Biochemist: The target is a serine/threonine specific protein phosphatases domain-containing protein from Alphaproteobacteria.

Target sequence: MFGKLKGLFGTWENRIQGPGAEALAPEAPLYVVGDIHGRADLLRQALNLIEGHRDAGSGSAKTVFVGDYIDRGPESSKVLATLYSMQQSDPDRIICLKGNHESMLLEFVDDPAERGGRWLINGGSETLDSYGIEGLHPKSDAEDMMEAGDAMAAAMPEGLMKWLRALPLTYRSGNVIVTHAALDPDLSPEDQSDKVLLWGHREFLTRPREDEFWVAHGHTIMKQAHCHSSRIAVDTGAYRTETLTVAAIRQGGCEFLQTK

Starting nanobody, numbered sequentially along the chain: QVQLQESGGGLVQAGGSLRLSCAASGTIRNIIFMGWYRQAPGKEREFVAAIYSDGGTNYADSVKGRFTISRDNAKNTVYLQMNSLKPEDTAVYYCAVLERLYDDHENIMYWGQGTQVTVSS

Folding the sequences together gives this model.
Amino acid sequence: MFGKLKGLFGTWENRIQGPGAEALAPEAPLYVVGDIHGRADLLRQALNLIEGHRDAGSGSAKTVFVGDYIDRGPESSKVLATLYSMQQSDPDRIICLKGNHESMLLEFVDDPAERGGRWLINGGSETLDSYGIEGLHPKSDAEDMMEAGDAMAAAMPEGLMKWLRALPLTYRSGNVIVTHAALDPDLSPEDQSDKVLLWGHREFLTRPREDEFWVAHGHTIMKQAHCHSSRIAVDTGAYRTETLTVAAIRQGGCEFLQTK
Amino acid sequence: QVQLQESGGGLVQAGGSLRLSCAASGTIRNIIFMGWYRQAPGKEREFVAAIYSDGGTNYADSVKGRFTISRDNAKNTVYLQMNSLKPEDTAVYYCAVLERLYDDHENIMYWGQGTQVTVSS
Repeated sequence: MFGKLKGLFGTWENRIQGPGAEALAPEAPLYVVGDIHGRADLLRQALNLIEGHRDAGSGSAKTVFVGDYIDRGPESSKVLATLYSMQQSDPDRIICLKGNHESMLLEFVDDPAERGGRWLINGGSETLDSYGIEGLHPKSDAEDMMEAGDAMAAAMPEGLMKWLRALPLTYRSGNVIVTHAALDPDLSPEDQSDKVLLWGHREFLTRPREDEFWVAHGHTIMKQAHCHSSRIAVDTGAYRTETLTVAAIRQGGCEFLQTK
Repeated sequence: QVQLQESGGGLVQAGGSLRLSCAASGTIRNIIFMGWYRQAPGKEREFVAAIYSDGGTNYADSVKGRFTISRDNAKNTVYLQMNSLKPEDTAVYYCAVLERLYDDHENIMYWGQGTQVTVSS
């Protein structure tokens, strides 16, 4: 069954043509999970797919989540609690990156009056709802914004806010860089700005890098996940398509697992 | 809901010209860029050319000076004029559109089905 399913979905063996992906050289096998956006049901399914795919001897494999765990979907609080618990239990194998939606949440908590409207327009209302905080609108006054911010922070498990603030923006394994949105194609992985890493770069999709690095990323919704042009795109718009994508990356190749 | 319809591919002798067209239809709010990618047999898909909403353009080094991208805003159509074609330009050419769905917080990329360009020596 699984071998046939792999063949049907253009698995590693039936994969990207040409020499590009043959250059992939992570230090250990990677599972890179796309934008979840409050879909705890799809997160559970993706974790089951990863478990079924792992080799018996691949205890060194890492799982990297690209960010955008919250907003839009209905169960942001459950997604955060799940990821926090997983990382606390296995910090060497579970890596969670910060997405632009986590950055907006943190900005809201730090300055609710100035930052609340923007976040709420972008799906923050669903995140507040998942913590039992209802009735806040993008045009709510400053006192209501501050009260909601305080209530959300109080509703979060102890340590979760500190964990969110500490999320890294990149993860590097060999020649694979994982980030939420993009890298500037003219800059080395270590010289990237937070703005590019969280929000993207104009030429990321229209100018290939000239170095050896591959970039695994979310943020931009693709109809099909793909691995080409030194990019591994894993955001398939799960909150609206019900397809949550995982890239299984290993020496010499990349394969995709999907909840649909 | 964006649909991309490509045309203009075909067989041409080396040194010849072709003009590809891609019409974007459906509900389109904010286009970041329209462009072309190509995939030759046994090779990965690669960038060819893009035109941004502000009129800026970008080209792959392998096509600079030979290919010209242009756009008809009234028709939401992008064109690729391909001159001085070489056998190495043989590929399936894909139209791509990057749309901004919300402010700057969500982008979606759409692909066409592709049109074959074959350059004989």

Structural biologist: All structures and effects on binding here come from computed models of the complex, not from measurements.

Biochemist: What does N58T/I108M do to the binder?

Structural biologist: Predicted binding is about the same, so the starting design remains the reference. In CDR2, N58 hydrogen-bonds to the backbone of target T206, whereas threonine only grazes that area. In CDR3, M108 keeps the contact with target I221 and also reaches K223. The changes may offset each other, or both may matter little.

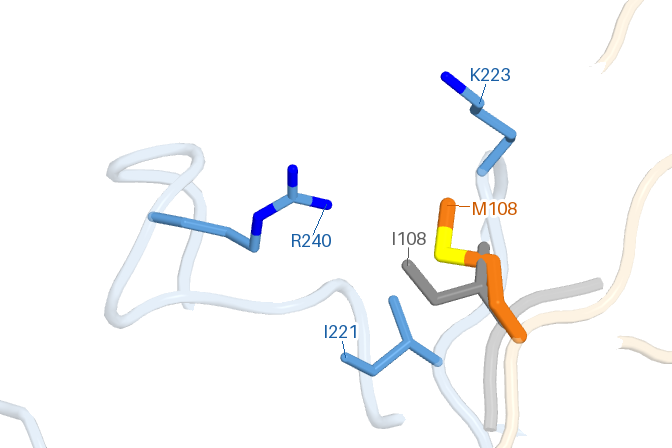
Binder swap I108M beside target I221, K223 and R240, with the old side chain gray, the new one orange and target residues blue. Throughout, dashed lines are the polar contacts of just the one model drawn; the text follows the consensus of the predictions, so the two can differ.

Biochemist: What about D104G/H105D in CDR3?

Structural biologist: That is a predicted gain, and it becomes the reference. Binder H105 hydrogen-bonds to target R118 and N122 and rests against M104 and W199. Aspartate keeps N122 and W199 and forms a salt bridge with R118, whose positive charge suits a carboxylate. Binder D104 has only faint contacts to give up, and Y102 slips off target R72. The new charge pair is a plausible cause, but the glycine may contribute too.

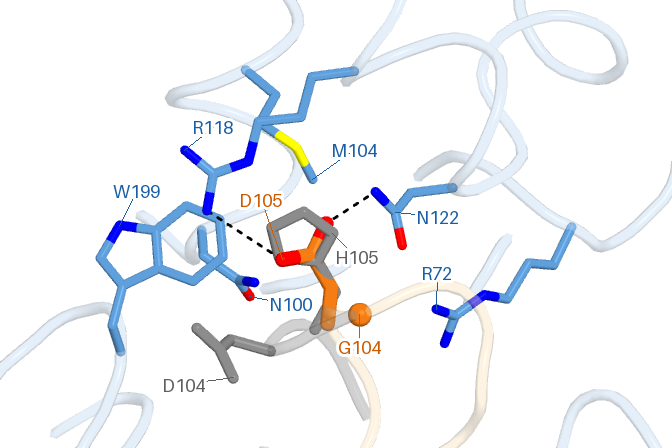
Binder swaps H105D and D104G, with target R72, M104, R118, N122 and W199.

Biochemist: How does D105L/N107Y compare?

Structural biologist: It scores level with the reference and is not kept. Leucine loses the salt bridge to target R118, though it still touches W199 and bonds to N122 through its backbone. Y107 retains the backbone pairing with target I221 and lies against H219 as well as T220. Either the salt bridge is dispensable or the tyrosine compensates for it.

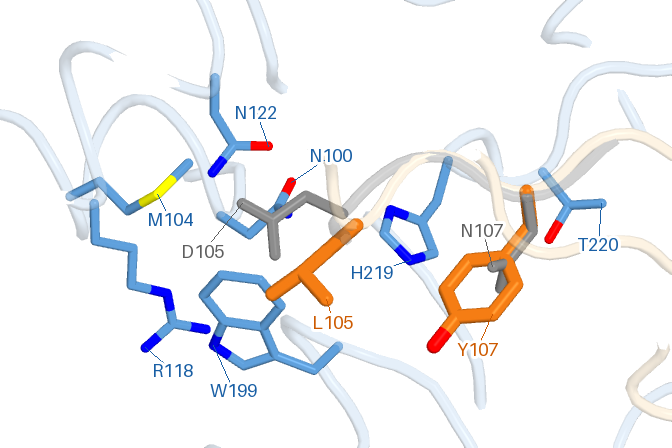
Binder swaps D105L and N107Y, with target R118, N122, W199, H219 and T220.

Biochemist: And Y52T/D105N?

Structural biologist: Predicted binding is far weaker. In the reference, binder Y52 lies against target R202 and T206, hydrogen-bonding to the backbone of the first and the side chain of the second. Threonine is probably too short for that, while asparagine removes the charge facing target R118. The variant cannot be placed reliably, so its contacts are unknown.

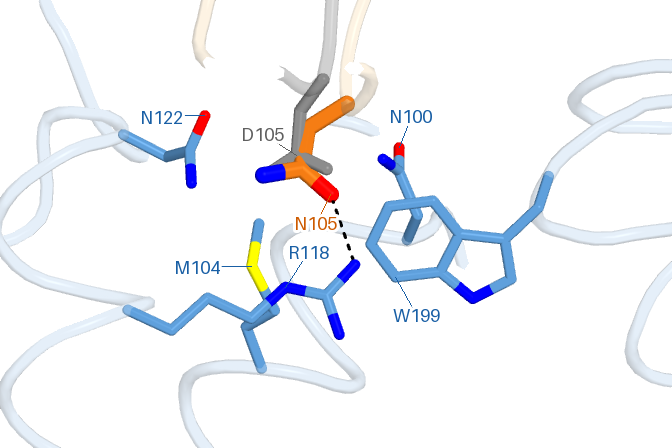
Binder swap D105N, with target R118, N122 and W199.

Biochemist: What happens with Y52A/N107I?

Structural biologist: It underperforms in silico. Alanine has no lasting contact to replace those of the tyrosine, and binder N58 shifts its hydrogen bond from the backbone of target T206 to the side chain. I107 touches target T220 and pairs with the I221 backbone just as asparagine does, so the missing ring is the likelier cause.

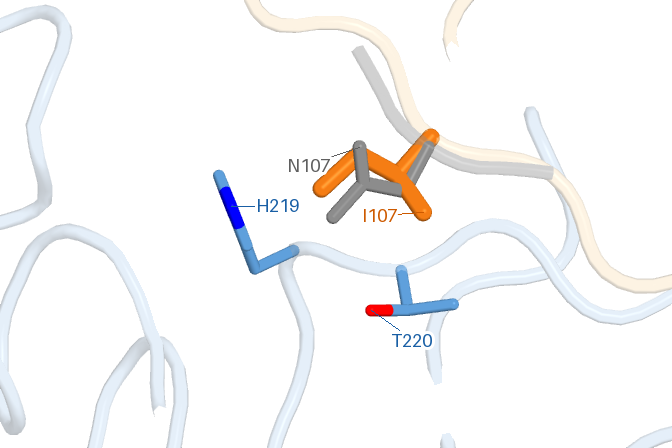
Binder swap N107I, with target H219 and T220.

Biochemist: Where does D54W/E106L land?

Structural biologist: It scores far below the reference. Binder D54 normally forms a salt bridge with target R202, while E106 forms one with target R72 and hydrogen-bonds to Y239. Hydrophobic replacements cannot pair with those charges, which may explain the result. The modelled complex is too uncertain to show what they do instead.

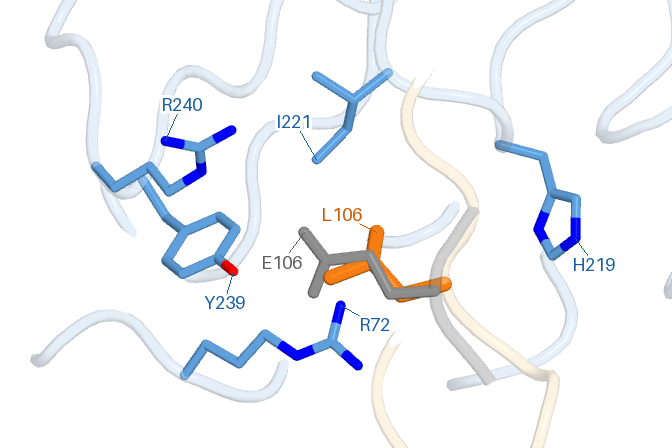
Binder swap E106L, with target R72, I221, Y239 and R240.

Biochemist: And D54F/D103L?

Structural biologist: A large predicted loss, again without a dependable binding geometry. Phenylalanine removes the charge that pairs with target R202, whereas binder D103 only brushes target R72, I121 and N122 to begin with. Both variants lacking D54 fare badly, which suggests that its salt bridge matters, though each carries a second swap.

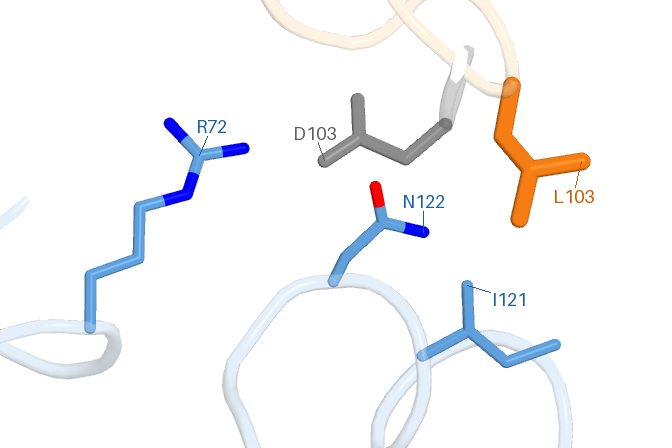
Binder swap D103L, with target R72, I121 and N122.

Biochemist: What does N107Q do alone?

Structural biologist: Predicted affinity is higher, and the swap joins the reference. Glutamine preserves the backbone pairing with target I221 and the contact with T220, and adds a hydrogen bond to T220. Its extra methylene probably brings the amide within reach. Asparagine, tyrosine and isoleucine all touch that threonine without making this bond.

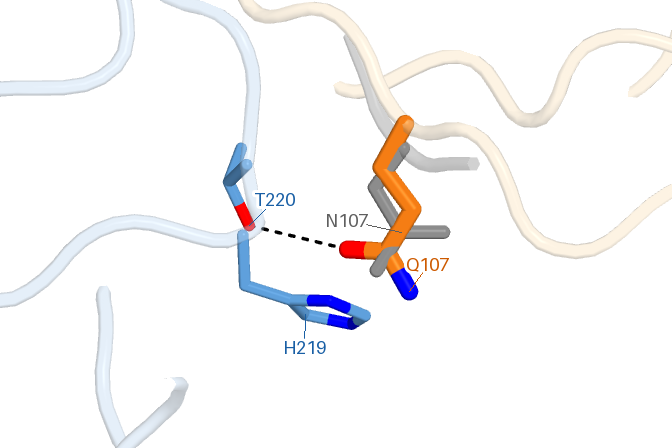
Binder swap N107Q, with target H219 and T220.

Biochemist: How about F33L/Y52W?

Structural biologist: Predicted affinity is lower. In CDR1, F33 sits against target L205 and T206, but leucine hardly reaches T206. W52 still leans on target R202, yet lacks the tyrosine's hydrogen bonds, and binder N58 loses its bond to the T206 backbone. An aromatic ring alone may not suffice at 52, although the leucine could equally be responsible.

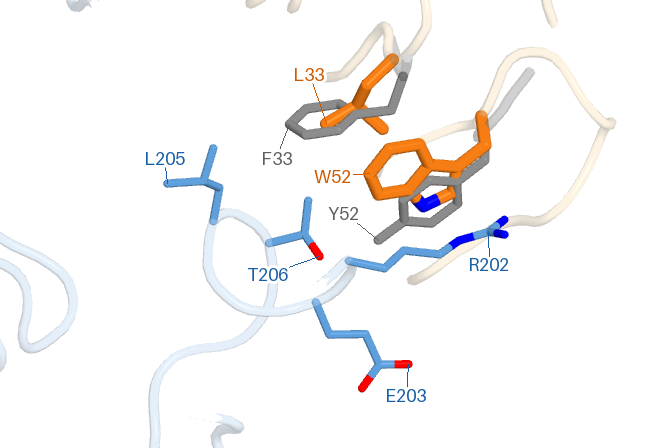
Binder swaps Y52W and F33L, with target R202, E203, L205 and T206.

Biochemist: What comes of Y52D/D103E?

Structural biologist: The pair scores below the reference. D52 trades the tyrosine's contacts for a salt bridge with target R202, while binder residue 103 merely skims target I121 either way. Farther off, framework E44 and R45 lose their hydrogen bonds to target S229, and binder E106 loses its salt bridge to target R72. A matching charge apparently cannot replace the tyrosine's fit.

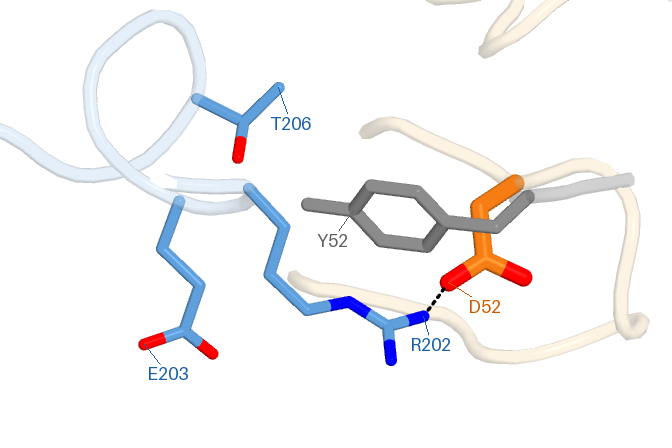
Binder swap Y52D, with target R202, E203 and T206.

Biochemist: And Y52N/G104V?

Structural biologist: It underperforms badly in silico. Asparagine keeps only a glancing contact with target R202, and binder N58 lets go of the T206 backbone. Valine at 104, like glycine, scarcely meets the target. It might restrict a loop shape that glycine allows, but the contacts do not explain why this loss is so large.

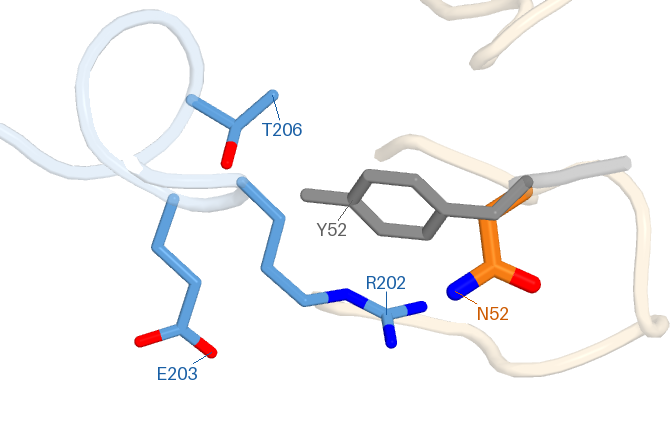
Binder swap Y52N, with target R202, E203 and T206.

Biochemist: What is the effect of N58H/E106M?

Structural biologist: Predicted binding is weaker. Methionine still fits against target R72, I221 and Y239, but lacks the glutamate's salt bridges to R72 and R240 and its hydrogen bond to Y239. That suggests filling the space is not enough. H58 may share the blame: it exchanges the bond to target T206 for contact with R207, and binder Y52 loses its bond to the R202 backbone.

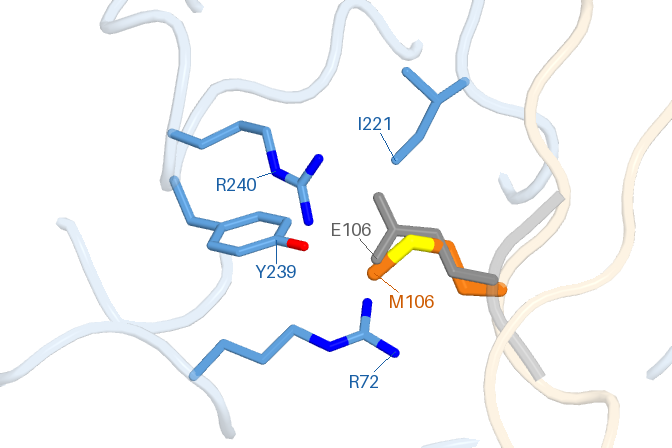
Binder swap E106M, with target R72, I221, Y239 and R240.

Biochemist: How does L101I/Y102D fare?

Structural biologist: It outperforms the reference in silico and replaces it. Binder Y102 has no stable contact at this stage, whereas aspartate forms a salt bridge with target R72. Binder residue 101 only grazes target R240 before and after. The added charge pair is therefore the likely source of the gain, though the swaps are not separated.

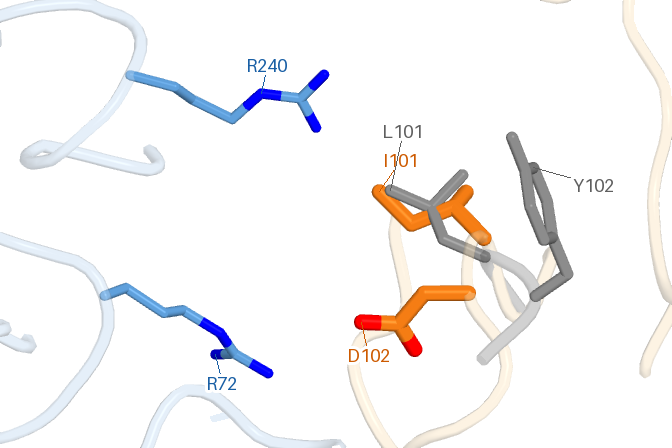
Binder swaps L101I and Y102D, with target R72 and R240.

Biochemist: What about D105R?

Structural biologist: Predicted affinity is much lower. Arginine still lies against target N122 and W199, but the salt bridge to R118 and the hydrogen bonds to N122 disappear. Since leucine is tolerated here alongside N107Y, losing the acid may not be the whole story. A long, positive side chain near target R118 probably adds repulsion.

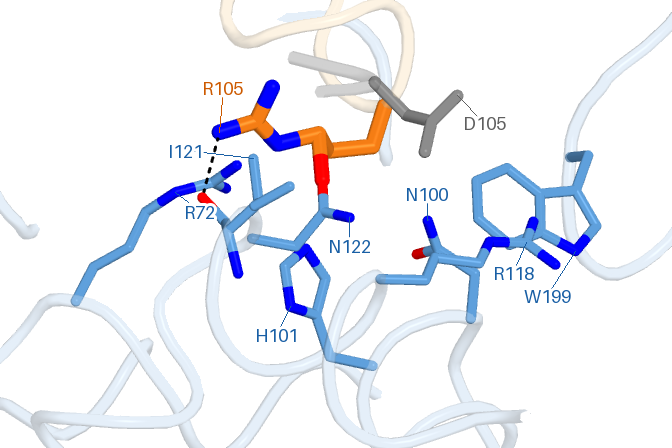
Binder swap D105R, with target R72, R118, N122 and W199.

Biochemist: And F33K?

Structural biologist: The result is a predicted loss. Lysine makes only light contact with target R202, L205 and T206, and its binder neighbours change too: A50 leaves T206, L98 leaves L205, and N58 bonds to target E203 instead of the T206 backbone. The phenyl ring seems to hold this patch together in a way a flexible, charged chain cannot.

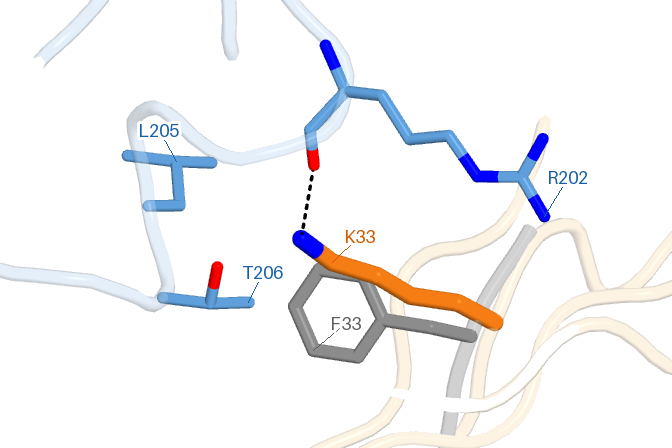
Binder swap F33K, with target R202, L205 and T206.

Biochemist: Which design is best overall?

Structural biologist: The one carrying L101I/Y102D/D104G/H105D/N107Q. It scores far above the start, and its interface is predicted with confidence.

Its sequence: QVQLQESGGGLVQAGGSLRLSCAASGTIRNIIFMGWYRQAPGKEREFVAAIYSDGGTNYADSVKGRFTISRDNAKNTVYLQMNSLKPEDTAVYYCAVLERIDDGDEQIMYWGQGTQVTVSS

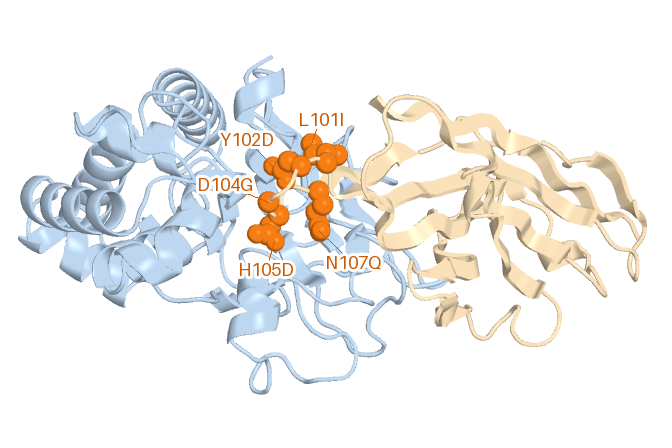
The whole final complex, with the target pale blue, the binder pale orange and side chains that differ from the start as orange spheres.

Biochemist: So what does this target want from a binder?

Structural biologist: The predictions favor acidic CDR3 side chains facing the target's arginines: D102 and E106 at target R72, and D105 at target R118 and N122. Binder residues 107 and 109 pair with the backbone of target I221, and glutamine at 107 adds a hydrogen bond to T220, the one gain traced to a single swap.

At the target loop from R202 to T206, they favor keeping the binder's F33 for nonpolar contact, Y52 for its ring and hydrogen bonds, and D54 for its charge. Framework Y37 and F47 support that patch, while E44 and R45 meet target H228.

They disfavor positive residues at binder positions 33 and 105. Replacing Y52, or putting hydrophobic residues at 54 or 106, also looks unfavorable, though that evidence comes entirely from paired swaps.